# Side-chain choices for a minibinder against 3-methyl-2-oxobutanoate hydroxymethyltransferase

The surface this binder covers is mostly helical, with loops around its edges, and it mixes hydrophobic side chains with polar and charged ones. It belongs to 3-methyl-2-oxobutanoate hydroxymethyltransferase from Verrucomicrobiota. A 67-residue minibinder meets it with four strands and nearby loops.

Target sequence: MNLKENLISAKNRGYRQSWLTAYDYPSARLLDESGIDLILVGDSLGMVVLGQKDTIDVTLDEIIHHLKAVRRGVTRAPVAADLPFGTYATPDQALASSICLIDAGADAVKLEGALPEQASLLTSRGIAVIGHLGMLPQQVREEGGYHRKGKTETEAESLIRSALDLQSAGCCALVLELVEVALSKEISMKLDIPTIGIGSGNSCDGQILVTSDLIGLQPWFRPSFVKPKADLATPFRNAVKEFISDVQTTPSP

Starting binder: SEGRMQIVYLKLGKYLAIVVKAGDLWTVFLAELDRSGNVVEAYEMDKPFKTKEEALEKARELLREKQ

Predicted structure:
């Protein structure tokens, strides 16, 4: 059964998806061993690995670099990869970029926005596509920040139409980022494919988070909708301090 | 492995020809890469090919035209 069939089957059984990001071999291996449903090599690496202010400068070469590392650590879960900003403006460009990601080990690609022509070409060629609606991080500079979506009737109707169009184009799932909670529920009920929420409430068919947010590895920034499951920055700092102390107190020969 | 897309790349400078199996046929793209490896333009040939070898020969022809 292919990825799309597995995802639809899981939704029909009421099984809710848990998705997390990874960018390197150790984290990817730990996620896979822990039973995660899907691992995303997200362009969020620009922020949480490279220290950039947004995702827009992440390149295809950088995604491929991290994807290869993640692929080596994953034997069970499907691995998806983001198409970075500027790599999917036309259907042919999207397909060429996606072929590079598939060759590097991706099982699926993710694109942002209401782009059914791009999605349709990719799916017609046997490439699994995850759509992404709501807040579009690759548009953050144009929009002037992160904003919740679906607040007006017009915007809600547009998001519903876009979700249906992406499903008809053959997407296997849709990420809903910062979409109004009631709207996310409505979209989830209208689709056969699963919705995967981030900051969109608990009525989606699954959830995705950035792993460093979940495990508390970046205490200097935490999205308001994330409830961390660990505070790993603290034991990290403590181990470093202990090593420093050991080195300074070890006698010279 | 089973279920993976069959892909062959041919590269000349900033140009990348991509030969891809689509069902029982083979298609060819010509792509232009920037210095960061991003695909900035790509075009699929209108006519698919019955064999991998025919598609590869077309890919080589497209790249030769870029020299």
């Amino acid at each position: 059964m292919n990825l799309k069939e597995n995802l639809i089957s899981a939704k029909n059984r009421g099984y809710r998806q848990s998705w997390l990001t990874a960018y390197d071999y150790p984290s990817a291996r730990l996620l896979d061993e822990s039973g995660i449903d899907l691992i995303l090599v997200g362009d969020s690496l620009g922020m949480v690995v490279l220290g950039q202010k947004d995702t827009i400068d992440v390149t295809l070469d950088e995604i491929i670099h991290h994807l290869k590392a993640v692929r080596r650590g994953v034997t069970r879960a499907p691995v998806a990869a983001d198409l970075p900003f500027g790599t999917y403006a036309t259907p042919d460009q999207a397909l060429a970029s996606s072929i590079c990601l598939i060759d590097a080990g991706a099982d699926a690609v993710k694109l942002e926005g209401a782009l059914p022509e791009q999605a349709s070409l990719l799916t017609s060629r046997g490439i699994a596509v995850i759509g992404h609606l709501g807040m579009l991080p690759q548009q953050v500079r144009e929009e002037g920040g992160y904003h919740r979506k679906g607040k007006t009737e017009t915007e809600a109707e547009s998001l519903i139409r876009s979700a249906l169009d992406l499903q008809s184009a053959g997407c296997c799932a849709l990420v809903l980022e910062l979409v109004e909670v009631a709207l996310s529920k409505e979209i989830s009920m209208k689709l056969d494919i699963p919705t995967i929420g981030i900051g969109s409430g608990n009525s989606c068919d699954g959830q995705i988070l950035v792993t460093s947010d979940l495990i508390g590895l970046q205490p200097w920034f935490r999205p308001s909708f994330v409830k961390p499951k660990a505070d790993l920055a603290t034991p990290f700092r403590n181990a470093v301090k202990e090593f420093i102390s050991d080195v300074q107190t070890t006698p010279s020969p | 492995s089973e279920g993976r897309m069959q892909i062959v790349y041919l590269k000349l400078g900033k140009y990348l020809a991509i030969v891809v199996k689509a069902g029982d046929l083979w298609t060819v793209f010509l792509a232009e890469l920037d210095r960061s490896g991003n695909v900035v333009e790509a075009y699929e040939m209108d006519k698919p090919f019955k064999t991998k070898e025919e598609a590869l020969e077309k890919a080589r022809e497209l790249l030769r035209e870029k020299q």

Nothing here comes from measurement: every structure and every outcome is predicted.

At the center of the site is the target helix running through Asp92, Gln93, Leu95, Ala96, Ile99 and Asp103. The target's Arg125 and Ile127 border it, as do Thr59 and Leu60. Each trial changes the parent, meaning the best design so far. Changed residues always belong to the binder, and the partners they touch belong to the target.

Trial 1. I7V shortens Ile7, which sits on the first strand against Ile99 and Asp103. When it is introduced into the parent, predicted binding improves greatly, and the change is kept. Val7 holds both contacts, and the binder's Met5 now reaches Ile102. A smaller side chain may let this edge settle closer to the target.

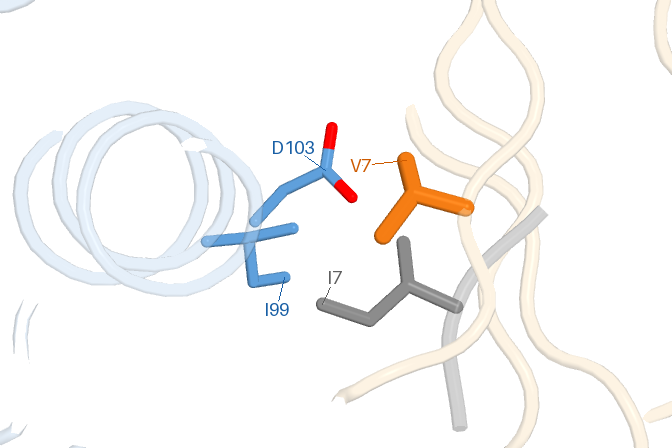
I7V beside Ile99 and Asp103, with the old side chain gray, the new one orange and target residues blue. Only one of the repeated predictions is pictured each time, with dashes for its possible hydrogen bonds; the text goes by what most predictions agree on, which may be fewer bonds.

Trial 2. Y9Q replaces a first-strand tyrosine that touches Cys100 and hydrogen-bonds to Asp103, while F29V replaces a third-strand ring lying on Leu95 and Ile99. Modelled binding after the pair improves, and both carry forward. Gln9 keeps the hydrogen bond, Val29 touches Leu95 and Ala96, and the binder's Ile18 and Val39 gain packing. Shedding bulk may seat the sheet better, though neither change can take the credit alone.

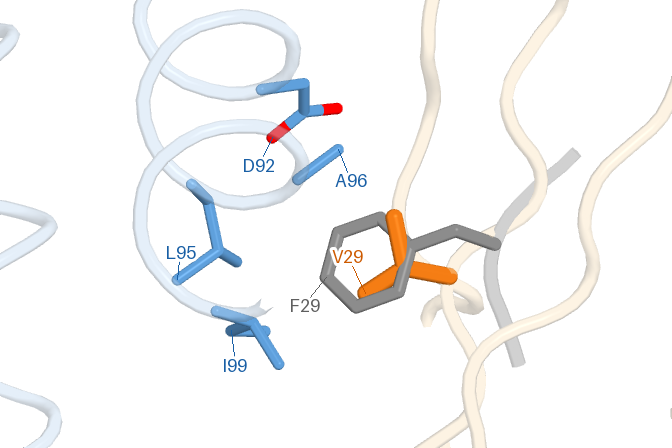
F29V with target residues Asp92, Leu95, Ala96 and Ile99.

Trial 3. Next is I18F, on the second strand, where Ile18 rests on Ala96 and Ile99. Predicted affinity worsens, so the parent stays. Phe18 adds Cys100 to those contacts, but the binder's Val7 and Gln9 both lose hold of Asp103. The ring probably props the neighboring strand away from the helix.

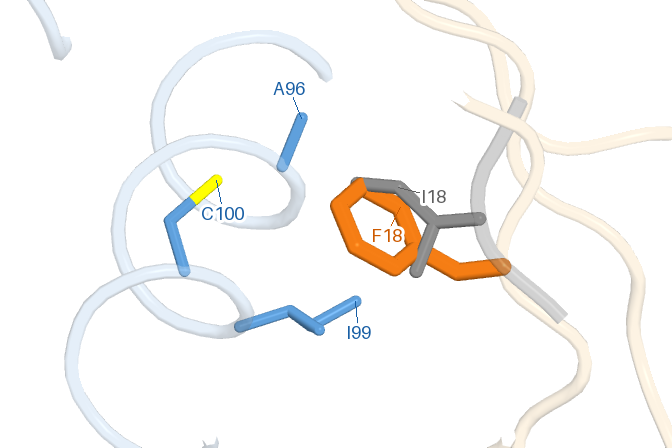
I18F facing the target's Ala96, Ile99 and Cys100.

Trial 4. V7A trims the valine touching Ile99 and Asp103, and E57K reverses a charge on the binder's helix that has no lasting target contact. The pair is binding-neutral in the model and is not kept. Ala7 only grazes Ile99, and Lys57 finds no partner. New contacts elsewhere, including a backbone hydrogen bond from the binder's Met5 to Gly126, may offset the lost packing.

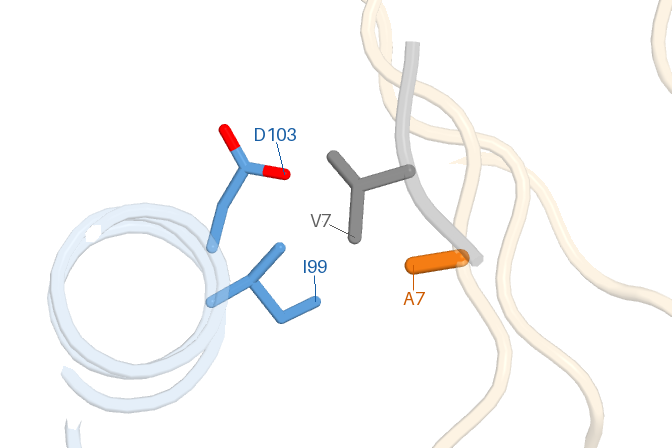
V7A near the target's Ile99 and Asp103.

Trial 5. V29W enlarges the valine on Leu95 and Ala96. E44Y replaces a fourth-strand glutamate that touches Leu95, forms a salt bridge with Arg125 and bonds through its backbone to Asp92. Versus the parent, this variant is predicted to bind far more weakly, and it is dropped. The model cannot place it reliably, so crowding by tryptophan and loss of the salt bridge are only candidate explanations.

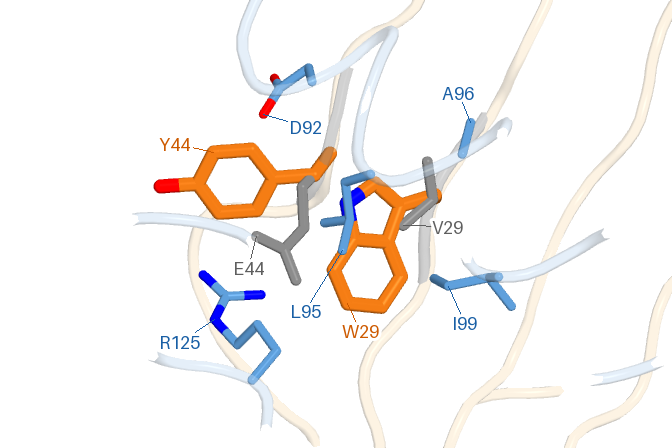
V29W and E44Y laid onto the parent's pose, with target residues Asp92, Leu95, Ala96, Ile99 and Arg125.

Trial 6. A31T alters a third-strand alanine that just brushes Ala96, and V39F alters a loop valine nestled against Gln93 and Ala96. When both enter the parent, computed binding declines sharply, and neither is kept. No dependable bound structure emerges. Both add bulk near Ala96, where there may be too little room.

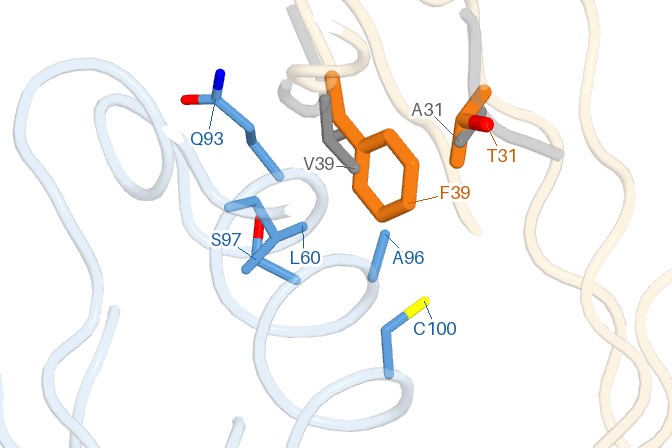
A31T and V39F with the target's Leu60, Gln93, Ala96, Ser97 and Cys100.

Trial 7. M5I swaps the loop methionine lying on Ile102 and Ile127, while L25D puts a charge at a third-strand position with no regular target partner. Predicted binding after these changes deteriorates badly, and the parent stands. Ile5 keeps both contacts and adds Gly126, Asp25 stays out of contact, and the binder's Val29 and Glu44 lose some packing. These modest shifts do not explain so large a drop.

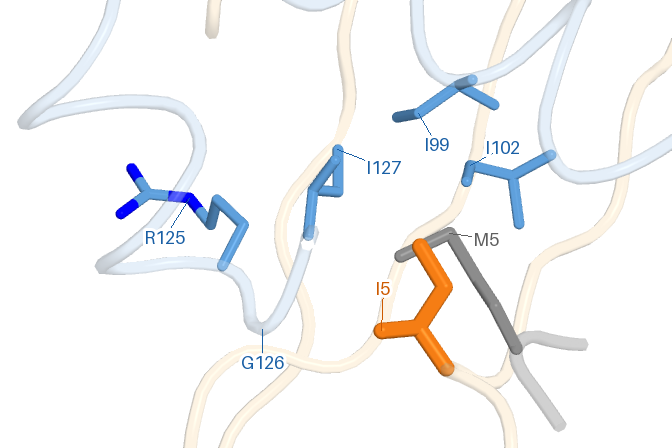
M5I among target residues Ile99, Ile102, Arg125, Gly126 and Ile127.

Trial 8. Next is V20Y, at a second-strand valine that touches Ile99. Predicted affinity improves, and Tyr20 joins the parent. It still covers Ile99, but also lies against Arg125 and hydrogen-bonds to it, while the binder's Arg4 picks up Gly105. Tyrosine seems suited to this boundary, offering a ring to the hydrophobic patch and a hydroxyl to its polar rim.

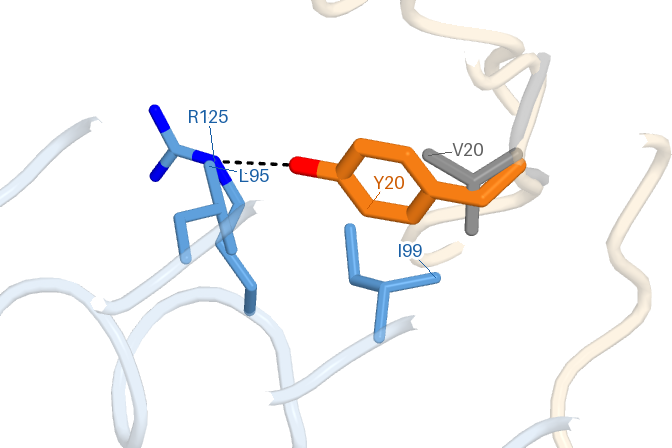
V20Y beside the target's Leu95, Ile99 and Arg125.

Trial 9. Q9Y restores tyrosine where glutamine bonds to Asp103, and V39A trims the valine on Gln93 and Ala96. The pair is a large loss for predicted binding and is discarded. Tyr9 keeps the hydrogen bond and adds packing, whereas Ala39 retains only its backbone bond to Gln93. A gap under the loop could be responsible, as could renewed bulk at position 9.

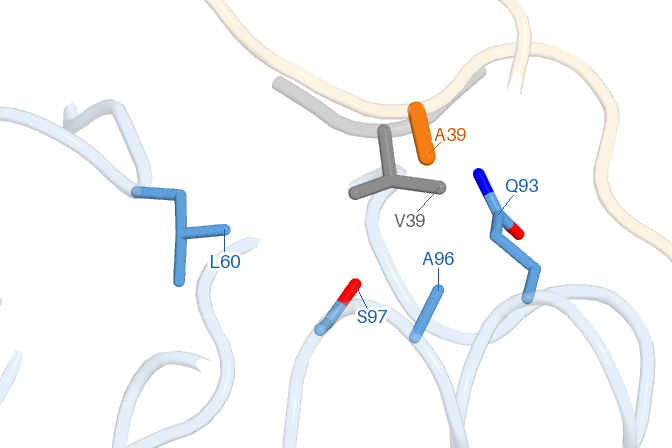
V39A with target residues Leu60, Gln93, Ala96 and Ser97.

Trial 10. Y43E replaces a fourth-strand tyrosine that hardly reaches Asp92. Versus the parent, the variant is expected to be an equally good binder, and Tyr43 stays. Glu43 is similarly peripheral, which is probably why such different chemistry matters so little.

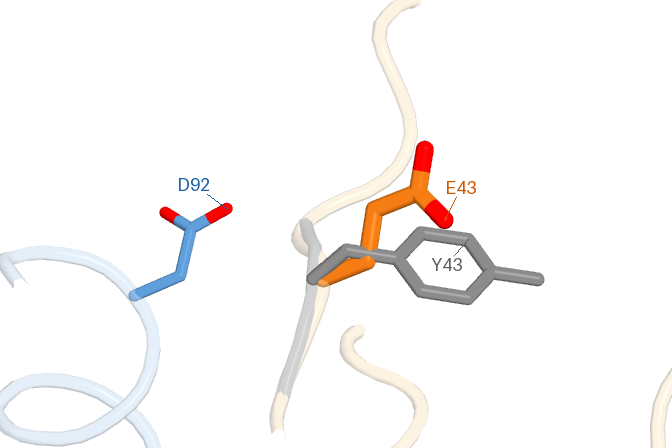
Y43E near the target's Asp92.

Trial 11. M5I changes the methionine now spanning Ile99, Ile102 and Ile127, and V29F changes the valine on Leu95 and Ala96. When they are introduced, modelled binding declines steeply, so both are left behind. Ile5 holds only Ile127. Phe29 spreads onto Asp92 and Ile99, but the binder's Arg4, Tyr20 and Ala42 lose packing. The ring may lift the sheet, and isoleucine may lack methionine's reach.

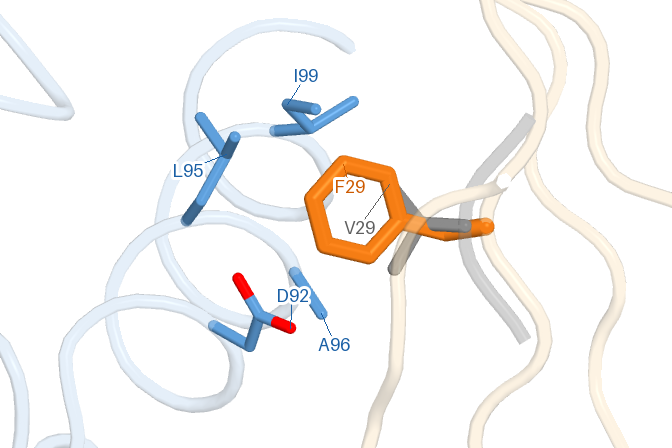
V29F facing target residues Asp92, Leu95, Ala96 and Ile99.

Trial 12. V39N and V40Q make two valines polar, the first resting on Gln93 and Ala96, the second only skimming Gln93. Computed binding after the pair deteriorates greatly, and the parent is unchanged. Asn39 keeps the backbone bond and adds a hydrogen bond to Ser97 but gives up its packing, while Gln40 remains marginal. The new bond may not repay the lost hydrophobic contact.

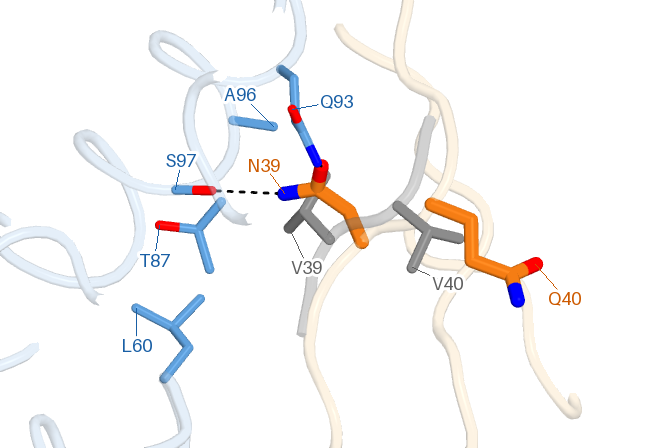
V39N and V40Q with the target's Leu60, Thr87, Gln93, Ala96 and Ser97.

Trial 13. Next is T27R, at a third-strand threonine with no consistent target contact. Predicted affinity improves, and Arg27 is carried forward. It lies against Arg125 despite their shared positive charge. Arginines can stack their flat ends and long stems, and that contact may outweigh the repulsion here.

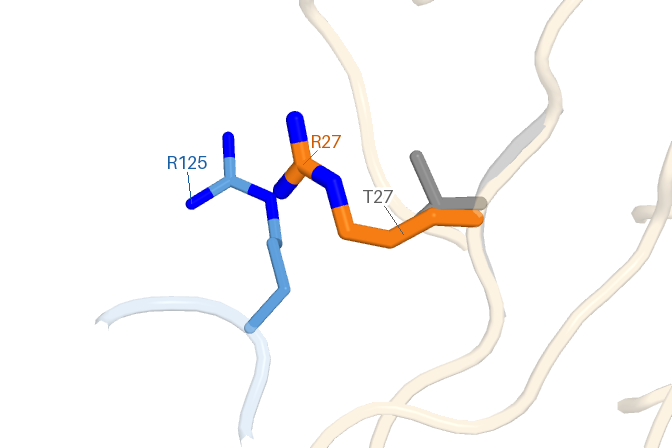
T27R beside the target's Arg125.

Trial 14. I18L moves the branch point of the side chain on Ala96 and Ile99. The change is predicted to be binding-neutral, so Ile18 remains. Leu18 adds Cys100, while the binder's Met5 slips off Ile99. Unlike phenylalanine, leucine leaves the Asp103 contacts intact, suggesting that it fits the available space.

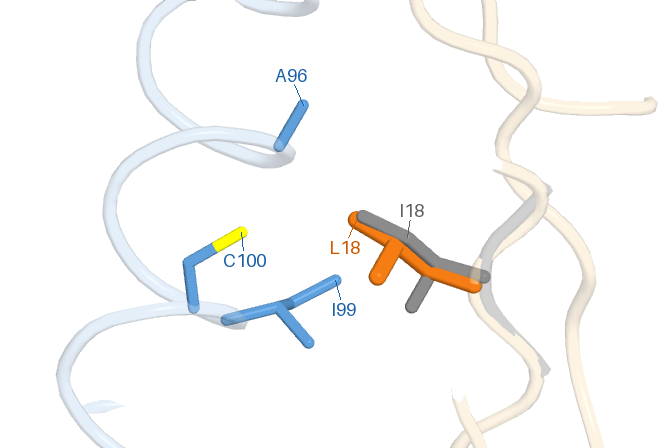
I18L with target residues Ala96, Ile99 and Cys100.

Trial 15. V7K replaces the valine on Ile99 and Asp103, and R27W replaces the arginine alongside Arg125. Versus the parent, this is computed to be a much weaker binder, and it is set aside. Lys7 forms a salt bridge with Asp103 but leaves Ile99, Trp27 still touches Arg125, and the binder's Arg4 loses contacts with Gly105 and Ala106. Lysine may be too long here, although tryptophan could share the blame.

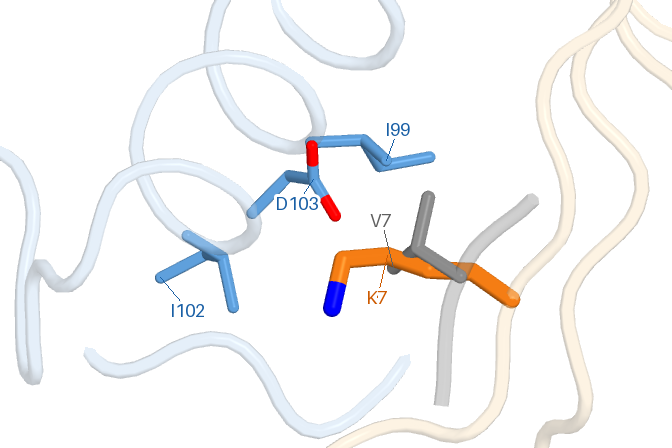
V7K near the target's Ile99, Ile102 and Asp103.

Trial 16. V29I adds one carbon to the valine touching Leu95 and Ala96. When it enters the parent, predicted binding holds steady, and Val29 is retained. Ile29 has the same partners, so the extra carbon appears to be tolerated without adding anything.

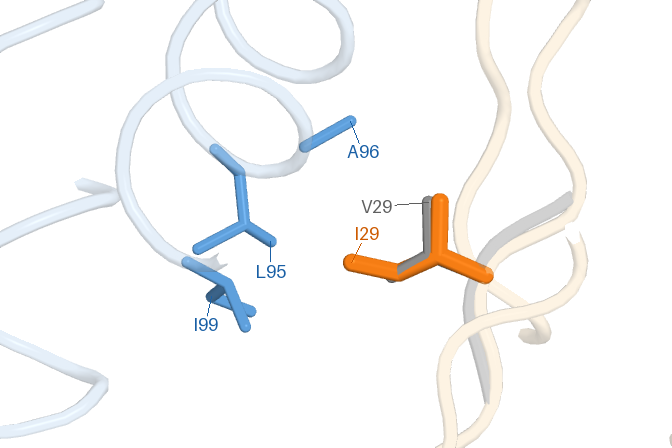
V29I facing the target's Leu95, Ala96 and Ile99.

Trial 17. A31Y puts a ring where alanine lightly meets Ala96, and S36N changes a loop serine resting on Thr59. Modelled binding after the pair deteriorates severely, and neither is adopted. The bound arrangement is too uncertain to read contacts from. Trial 6 also enlarges Ala31, which hints at a tight space, but neither trial isolates that position.

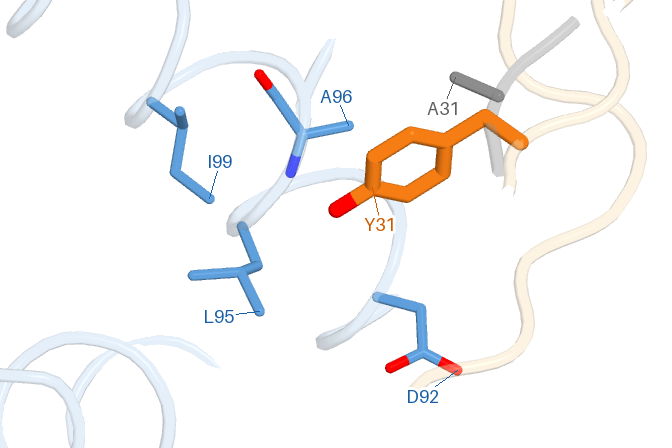
A31Y with target residues Asp92, Leu95, Ala96 and Ile99.

Trial 18. Next is V39I, extending the loop valine on Gln93 and Ala96. Predicted affinity is maintained, and the parent keeps Val39. Ile39 preserves the backbone bond to Gln93 and touches Leu60, Ala96 and Ser97. It apparently trades one set of hydrophobic contacts for another of similar worth.

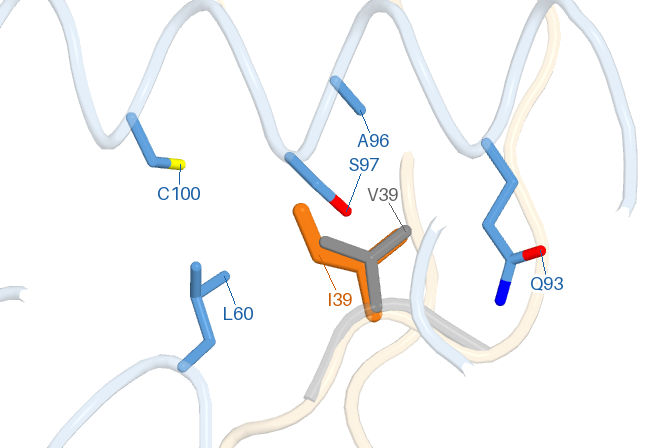
V39I among the target's Leu60, Gln93, Ala96, Ser97 and Cys100.

The best design overall is the one from trial 13, carrying I7V, Y9Q, V20Y, T27R and F29V. It is predicted to bind far better than the start, and its interface is modelled with confidence.

Final binder: SEGRMQVVQLKLGKYLAIVYKAGDLWRVVLAELDRSGNVVEAYEMDKPFKTKEEALEKARELLREKQ

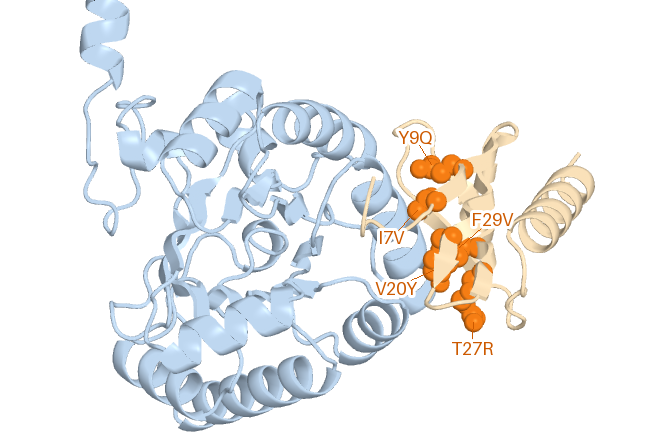
The whole final complex, with the target pale blue, the binder pale orange and side chains that differ from the start as orange spheres.

So what does this target want? Over its Leu95, Ala96 and Ile99, the predictions favor compact hydrophobic side chains on the binder: valine at 7, isoleucine or leucine at 18, and valine or isoleucine at 29 and 39. Toward the target's Arg125 they favor longer reach, with tyrosine at 20 and arginine at 27, each supported by a single change.

The favored binder also keeps Met5 across Ile102 and Ile127, Gln9 bonded to Asp103, a small Ala31, and Glu44 paired with Arg125, though these positions are tested only in pairs. Its Arg4 and Asn38, never varied, add hydrogen bonds to the target's backbone at the edges of the site.

The predictions argue against a phenylalanine at 18 and, less directly, against rings at 29, 31 and 39, lysine at 7, and a tiny or polar residue at 39. A side chain that gains contacts can cost its neighbors theirs, so judge each change across the whole interface.